Engineer: The surface this minibinder covers is a strand near the start of the target chain, together with the helical face beside it. The target is an ATPase from Bacteroidota, possibly just one domain of it.

Target sequence: MSKALILEYLYNVEAVKIWTALTDNNEIKKWFFQLKDFKPKIGYKFDFSGGPEQGPHYLHLCEITELVEGRKLAYTWRYDGYPGNSEVCWELFEKAGQTRVVITHTGLETFSENGENFSKGSFKAGWTYFLSNALKNYLANKQ

Starting binder, 70 residues: RKEEYMSPAAKEAFAEIKAADPDAELEYVLRISDEETDEVYYHFFFKGKGSPVTVVVWEEDGEDYYRIEN

A model of the two together, with the target as the first chain:
Amino acid sequence: MSKALILEYLYNVEAVKIWTALTDNNEIKKWFFQLKDFKPKIGYKFDFSGGPEQGPHYLHLCEITELVEGRKLAYTWRYDGYPGNSEVCWELFEKAGQTRVVITHTGLETFSENGENFSKGSFKAGWTYFLSNALKNYLANKQ
Amino acid sequence: RKEEYMSPAAKEAFAEIKAADPDAELEYVLRISDEETDEVYYHFFFKGKGSPVTVVVWEEDGEDYYRIEN
């Protein structure tokens, strides 16, 4: 019964370039969060601290649950010290040199007791920023 | 194609936006949906403009409605 938050954005960029941006830690740290390491394999666990620049930071705990090279990357997404667990799934659909990127975030309701910074609205705003600003600008500049 | 991702209500809203600014050139569309609600958000990004035009689409009693936000 988990209901998803789904964001879709069409980039004028080949899927392989976006896939590298999602899976190579040297690129991830340039637009996303500062991970110590990242290896694209099922069962790989990673963590990072994130939050608003002028507010509290939260330790994210993630484990890769699905991987289809160049097309799909999914991982759990929970917070150290807080109840709840969710899953983030990235999917890439390439056609004619453009790539539609779809983020599906399920299980956000499990964070309902954690406060406003864990609201669905907060995740919507954060993913909107990453898709329409951070990743978009990174891809435009790395050419 | 950008219009392939728009519902009939979103297409109607986009036509209204284009009528108000016929020279605007659509560059990108971000679509956001939430399975818990009936609302779908479309952020239309136009070339040379700093902010998107946002359209919210929802359904009530089998009919689709929209509003355009600044």

How does the binder sit on that surface?

Analyst: Its first strand pairs with the target strand, with backbone hydrogen bonds from binder R31 and S33 to target E8 and I6. Its side chains reach across to target K120, K124, T128 and K136 on the helical face. All structures and outcomes here are computed rather than measured, with each effect judged from a predicted interface.

Engineer: What does Y28T do in the opening round?

Analyst: It comes out far ahead in the prediction and becomes the current lead. On the binder's first strand, Y28 lies against target Y9 and K136. Threonine keeps the Y9 contact, leaves K136 and hydrogen-bonds to the backbone of target L10. Binder E27 now forms a salt bridge with target K136, and binder F45 meets target Y9. A short polar side chain may let the strands settle together, though these gains cannot be weighed separately.

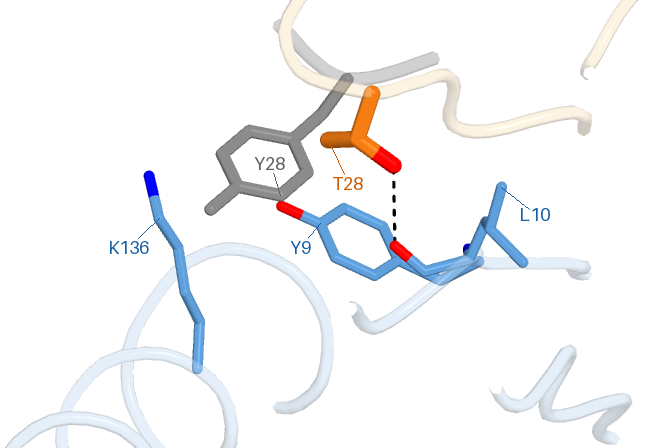
Y28T with target Y9, L10 and K136, showing the old side chain in gray, the new one in orange and target residues in blue. These views use one predicted model apiece and draw its polar contacts as dashes; the text goes by what most predictions agree on, which may be fewer bonds.

Engineer: With T28 in place, what about L30M?

Analyst: The prediction is about level, so leucine stays. Binder L30, on the same strand, rests against target Y9 and T128. Methionine also reaches target L7 and L131, but leucine seems to cover this largely hydrophobic patch well enough already.

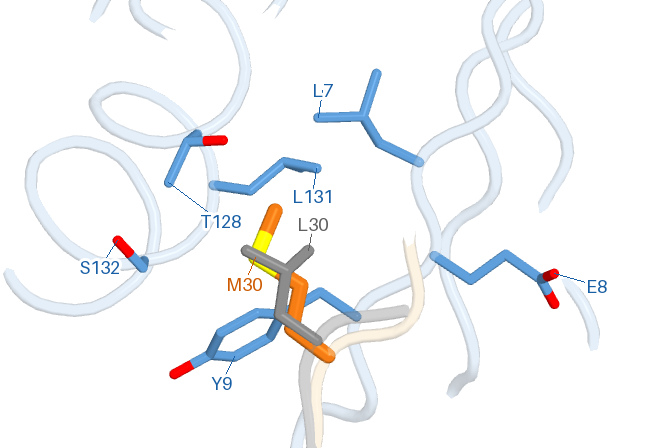
L30M with target L7, Y9, T128 and L131.

Engineer: And its neighbour, V29I?

Analyst: That substitution is predicted to strengthen binding, and it is carried forward. Binder V29 only grazes target E8, Y9 and L10, whereas I29 makes a backbone hydrogen bond with L10. The added methyl group cannot make that bond itself, so any effect on pairing is presumably indirect. Elsewhere, binder Y5 gains contact with target L10, binder R31 approaches the like-charged target R100, and binder E27 loses its salt bridge.

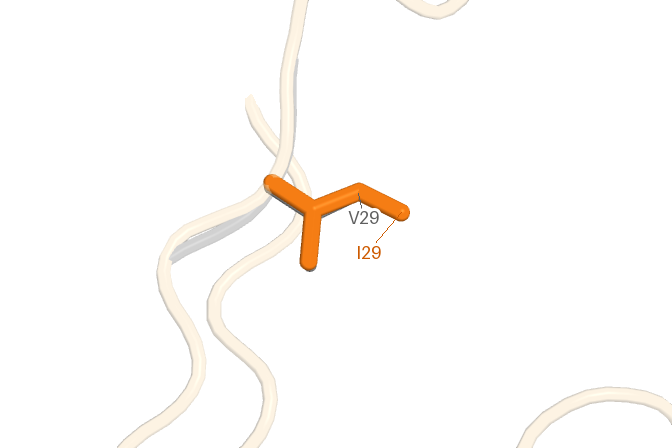
V29I, with no target residue near enough to be drawn.

Engineer: How does I32Y fare?

Analyst: It falls far behind the current lead in the prediction and is dropped. Binder I32 extends from the first strand to target L7 and K124. Tyrosine touches both and adds target L5, so the contacts alone do not explain the loss. Perhaps a large ring with a polar hydroxyl fits poorly where a compact aliphatic group sits.

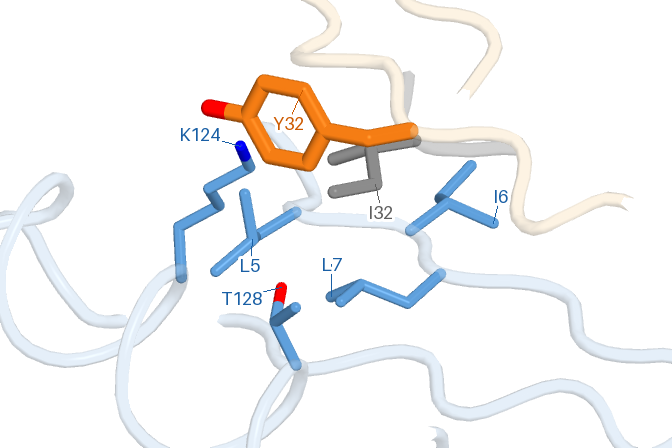
I32Y with target L5, L7 and K124.

Engineer: What happens with Y5M?

Analyst: By the model, this design is more likely to bind, and it becomes the current lead. Binder Y5 sits in a loop against target L10 and R100. Methionine keeps R100 and trades L10 for target E8. Binder L30 also picks up target L7, and the positive charge near target R100 is now binder R1 instead of R31. A flexible side chain may fit among these long charged residues more easily than a rigid ring.

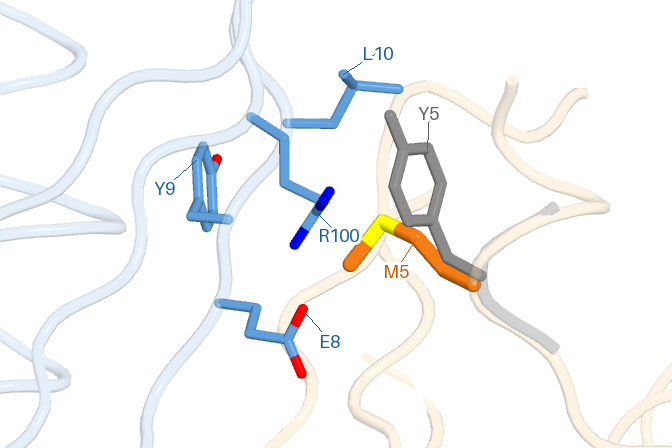
Y5M with target E8, L10 and R100.

Engineer: So the current lead is Y28T+V29I+Y5M. What does L30A do to it?

Analyst: It is predicted to weaken binding, so L30 remains. Leucine spans target L7 and Y9 on the strand and T128 on the helical face, while alanine touches only Y9. Since methionine is tolerated here, the likely requirement is enough hydrophobic bulk to bridge the two surfaces.

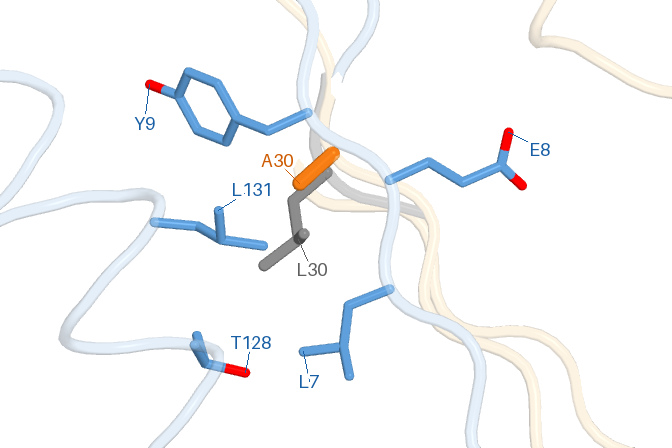
L30A with target L7, Y9 and T128.

Engineer: How does the round with F45H go?

Analyst: It ends about even in the prediction, and the current lead stands. F45, on the binder's second strand, lies against target Y9 and S132, which the smaller, more polar histidine hardly reaches. That packing appears to be dispensable.

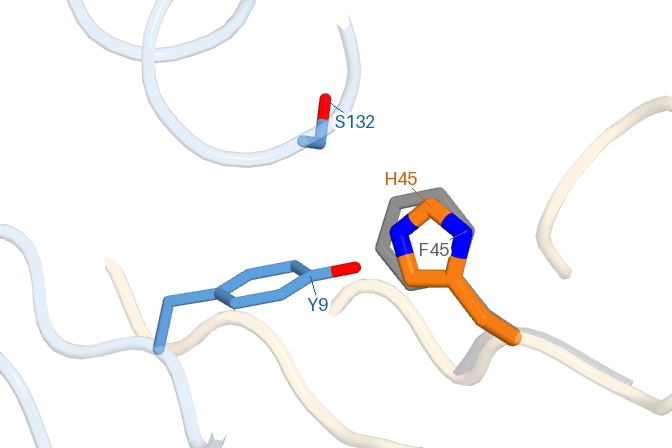
F45H with target Y9 and S132.

Engineer: What about S33R?

Analyst: It is predicted to be harmless but no help, and is not kept. Either residue on the binder's first strand makes the backbone hydrogen bond to target I6. Arginine adds a salt bridge to target E8, which may be worth little because binder R31 already pairs with that charge in the current lead.

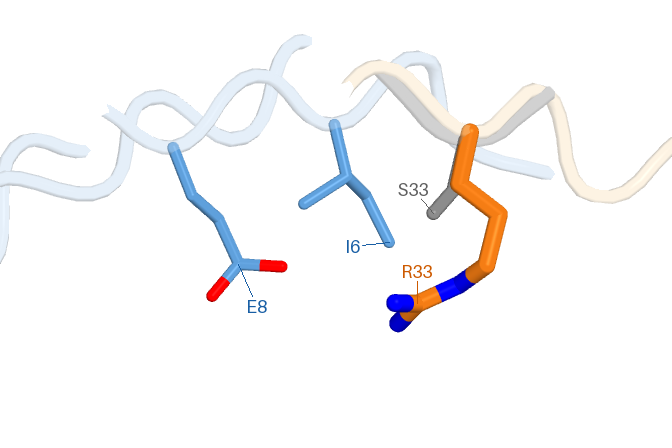
S33R with target I6 and E8.

Engineer: Does E36D change anything?

Analyst: Predicted binding is essentially unchanged, so E36 stays. In this binder loop, both acids touch target K3 and form a salt bridge with target K120. The shorter side chain apparently has all the reach it needs.

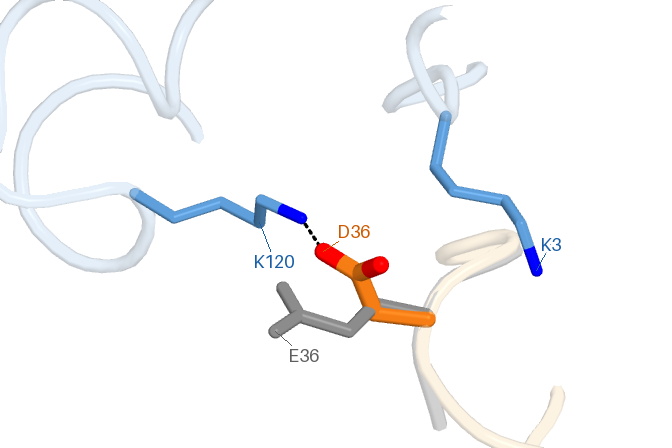
E36D with target K3 and K120.

Engineer: Where does T28N land?

Analyst: About level with the current lead in the prediction, so threonine is retained. Asparagine preserves the packing against target Y9 and the bond to the target L10 backbone, and adds a hydrogen bond to Y9. Meanwhile, binder R1 and M5 lose some contacts, and binder I32 and E35 gain others. The result fits the idea that this strand position suits a small hydrogen-bonding residue.

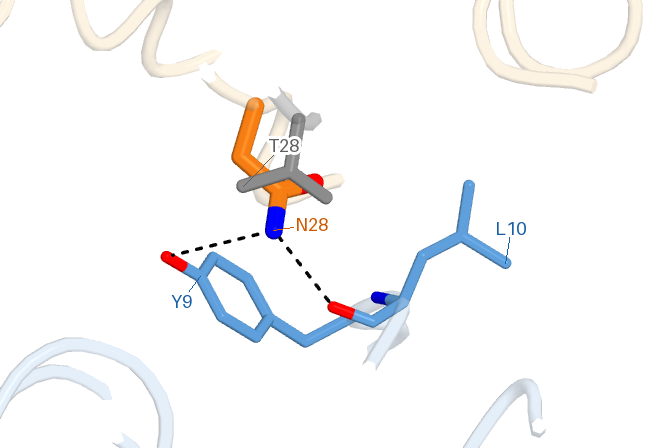
T28N with target Y9 and L10.

Engineer: And R31H?

Analyst: That substitution is predicted to be harmful and is set aside. Binder R31 pairs with the backbone of target E8, lies against that residue and forms a salt bridge with it. Histidine keeps only the backbone bond. Being shorter and mostly uncharged, it probably cannot replace arginine's hold on the acid.

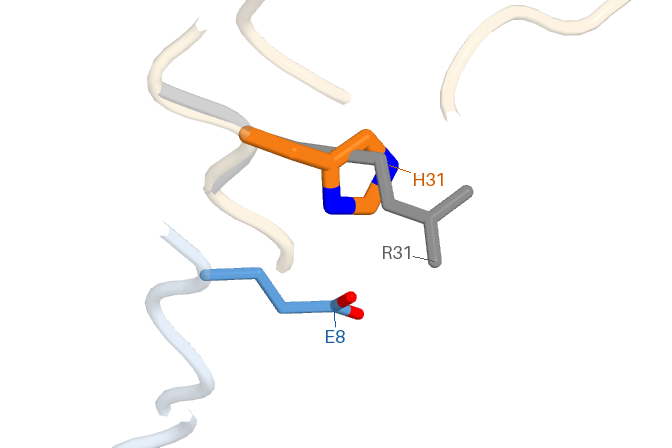
R31H with target E8.

Engineer: What if I29V restores the starting residue there?

Analyst: The model finds it about as likely to bind, and I29 stays. In this background, both residues merely brush target E8, Y9 and L10. Isoleucine's earlier advantage does not reappear, so it may depend on the surrounding sequence, which now includes binder M5. The contacts do not settle that.

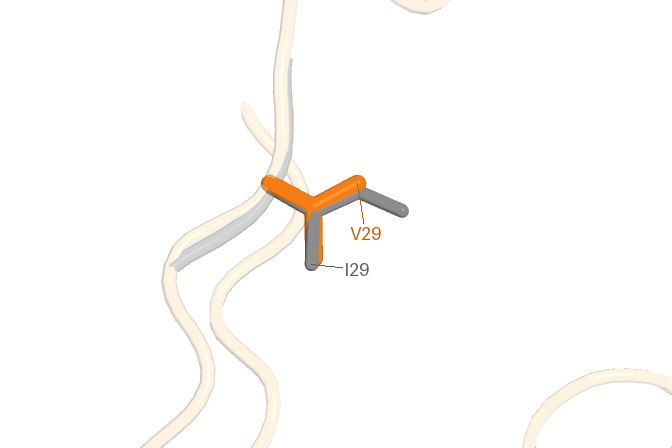
I29V, with no target residue close enough to appear.

Engineer: How does R1M compare?

Analyst: It comes out neither ahead nor behind in the prediction and is not adopted. R1, in the binder's opening loop, touches target L10 and K95 and hydrogen-bonds to the target F93 backbone, but sits near the positive target R100. Methionine gives up both the bond and the charge, adding packing against target Q98 and R100. Those changes may offset each other.

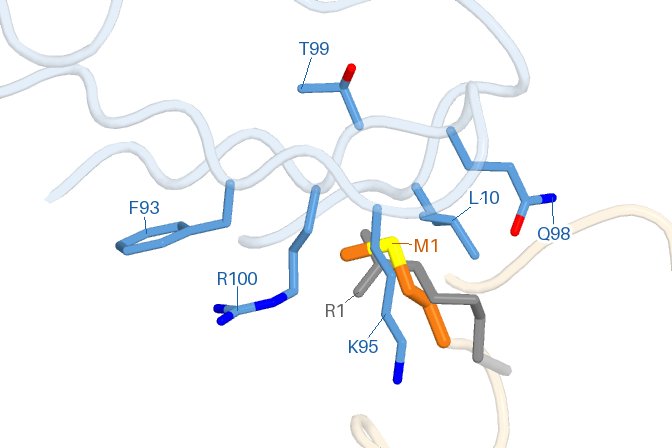
R1M with target L10, F93, K95, Q98 and R100.

Engineer: What does E35L bring?

Analyst: No real change in predicted binding, so E35 remains. This binder loop residue touches target K3 and A4. Leucine trades K3 for target I6 and loses the side-chain hydrogen bond to the A4 backbone. The bond between the two backbones survives, which may be why such different side chains serve equally.

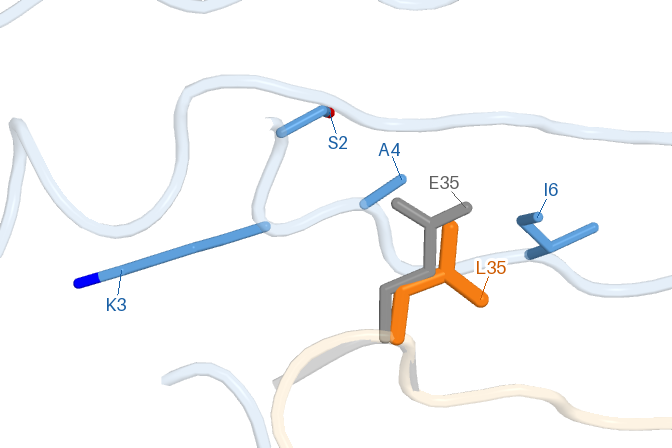
E35L with target K3, A4 and I6.

Engineer: And the round with S7N?

Analyst: It is neutral in the prediction, and serine stays. Neither residue makes lasting contact with the target from this binder loop, so there seems to be little for the substitution to affect.

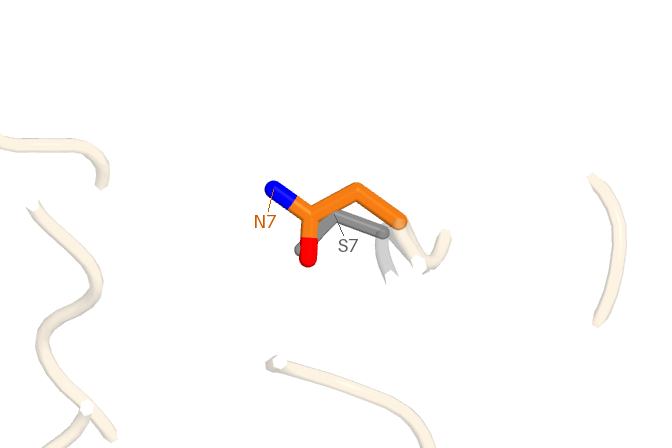
S7N, with no target residue within drawing range.

Engineer: What about R1Q?

Analyst: It roughly ties with the current lead in the prediction, so R1 is retained. Glutamine still touches target L10 and K95, and bonds to the backbone of target K95 and Q98 instead of F93. Together with the methionine result, this suggests that the binder's tip has several comparable ways to rest here.

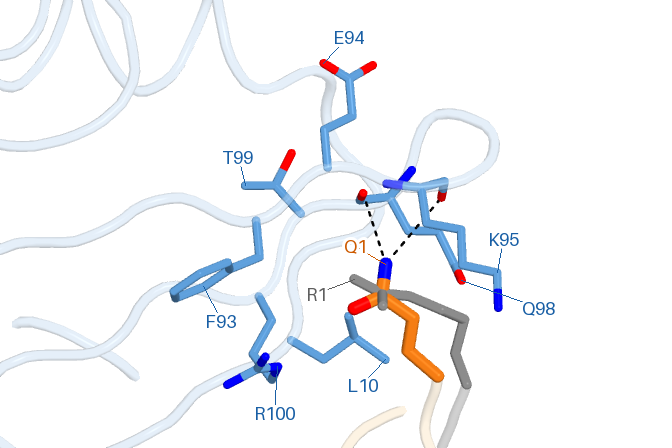
R1Q with target L10, F93, K95 and Q98.

Engineer: How does E36Q turn out?

Analyst: It is predicted to be harmless, with no gain to carry forward. Glutamine stays against target K3 and replaces the salt bridge to target K120 with a hydrogen bond. A neutral polar partner appears sufficient at this loop position.

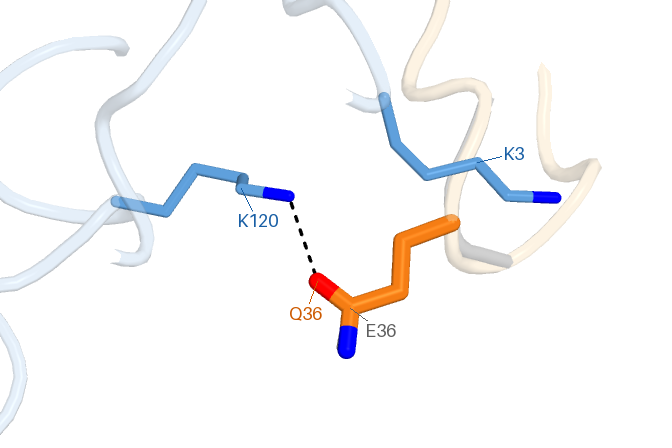
E36Q with target K3 and K120.

Engineer: And L30Y?

Analyst: By the model it is no more or less likely to bind, so leucine stays. Tyrosine keeps the contacts with target L7, Y9 and T128, adds target E8 and L131, and hydrogen-bonds to T128. Binder F45, however, loses its packing against target Y9 and S132. This strand position seems to have room for a ring without rewarding the extra size.

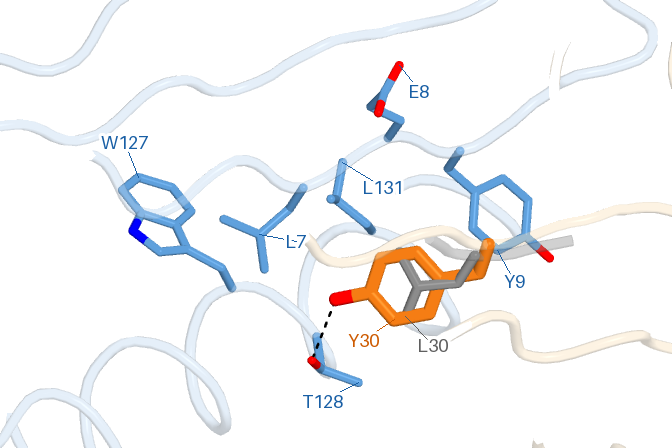
L30Y with target L7, E8, Y9, T128 and L131.

Engineer: Which design is best overall?

Analyst: Y28T+V29I+Y5M, which comes out far ahead of the start in the prediction and has a confidently modelled interface.

Its sequence is: RKEEMMSPAAKEAFAEIKAADPDAELETILRISDEETDEVYYHFFFKGKGSPVTVVVWEEDGEDYYRIEN

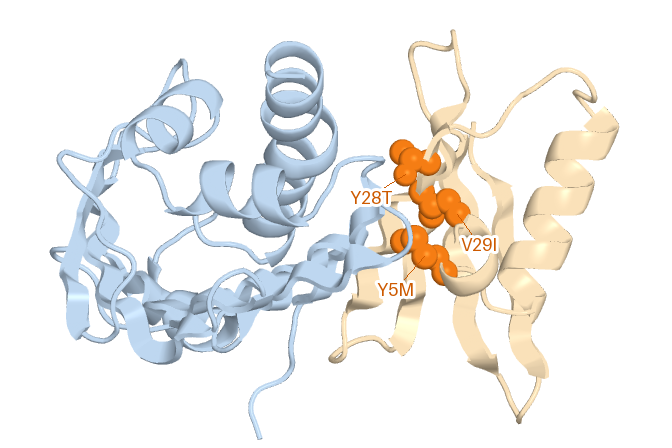
The whole final complex, with the target in pale blue, the binder in pale orange and the side chains that differ from the start as orange spheres.

Engineer: What does this target want from a binder, then?

Analyst: The predictions favor a strand paired with the target backbone from A4 through E8, with the most sensitive side chains clustered along the binder's first strand. Binder position 28 favors a small polar residue, threonine or asparagine, that can bond to the target L10 backbone. Position 30 needs enough hydrophobic bulk to span target L7, Y9 and T128, which leucine, methionine and tyrosine all supply. Position 31 favors arginine against target E8, and position 32 favors compact isoleucine against target L7 and K124.

In the binder's opening loop, methionine is preferred to tyrosine at position 5, while the case for isoleucine at strand position 29 is mixed. Binder positions 1, 7, 33, 35, 36 and 45 tolerate the substitutions tried. The predictions argue against tyrosine at 28 or 32, alanine at 30 and histidine at 31, and against assuming that an added contact makes a better design.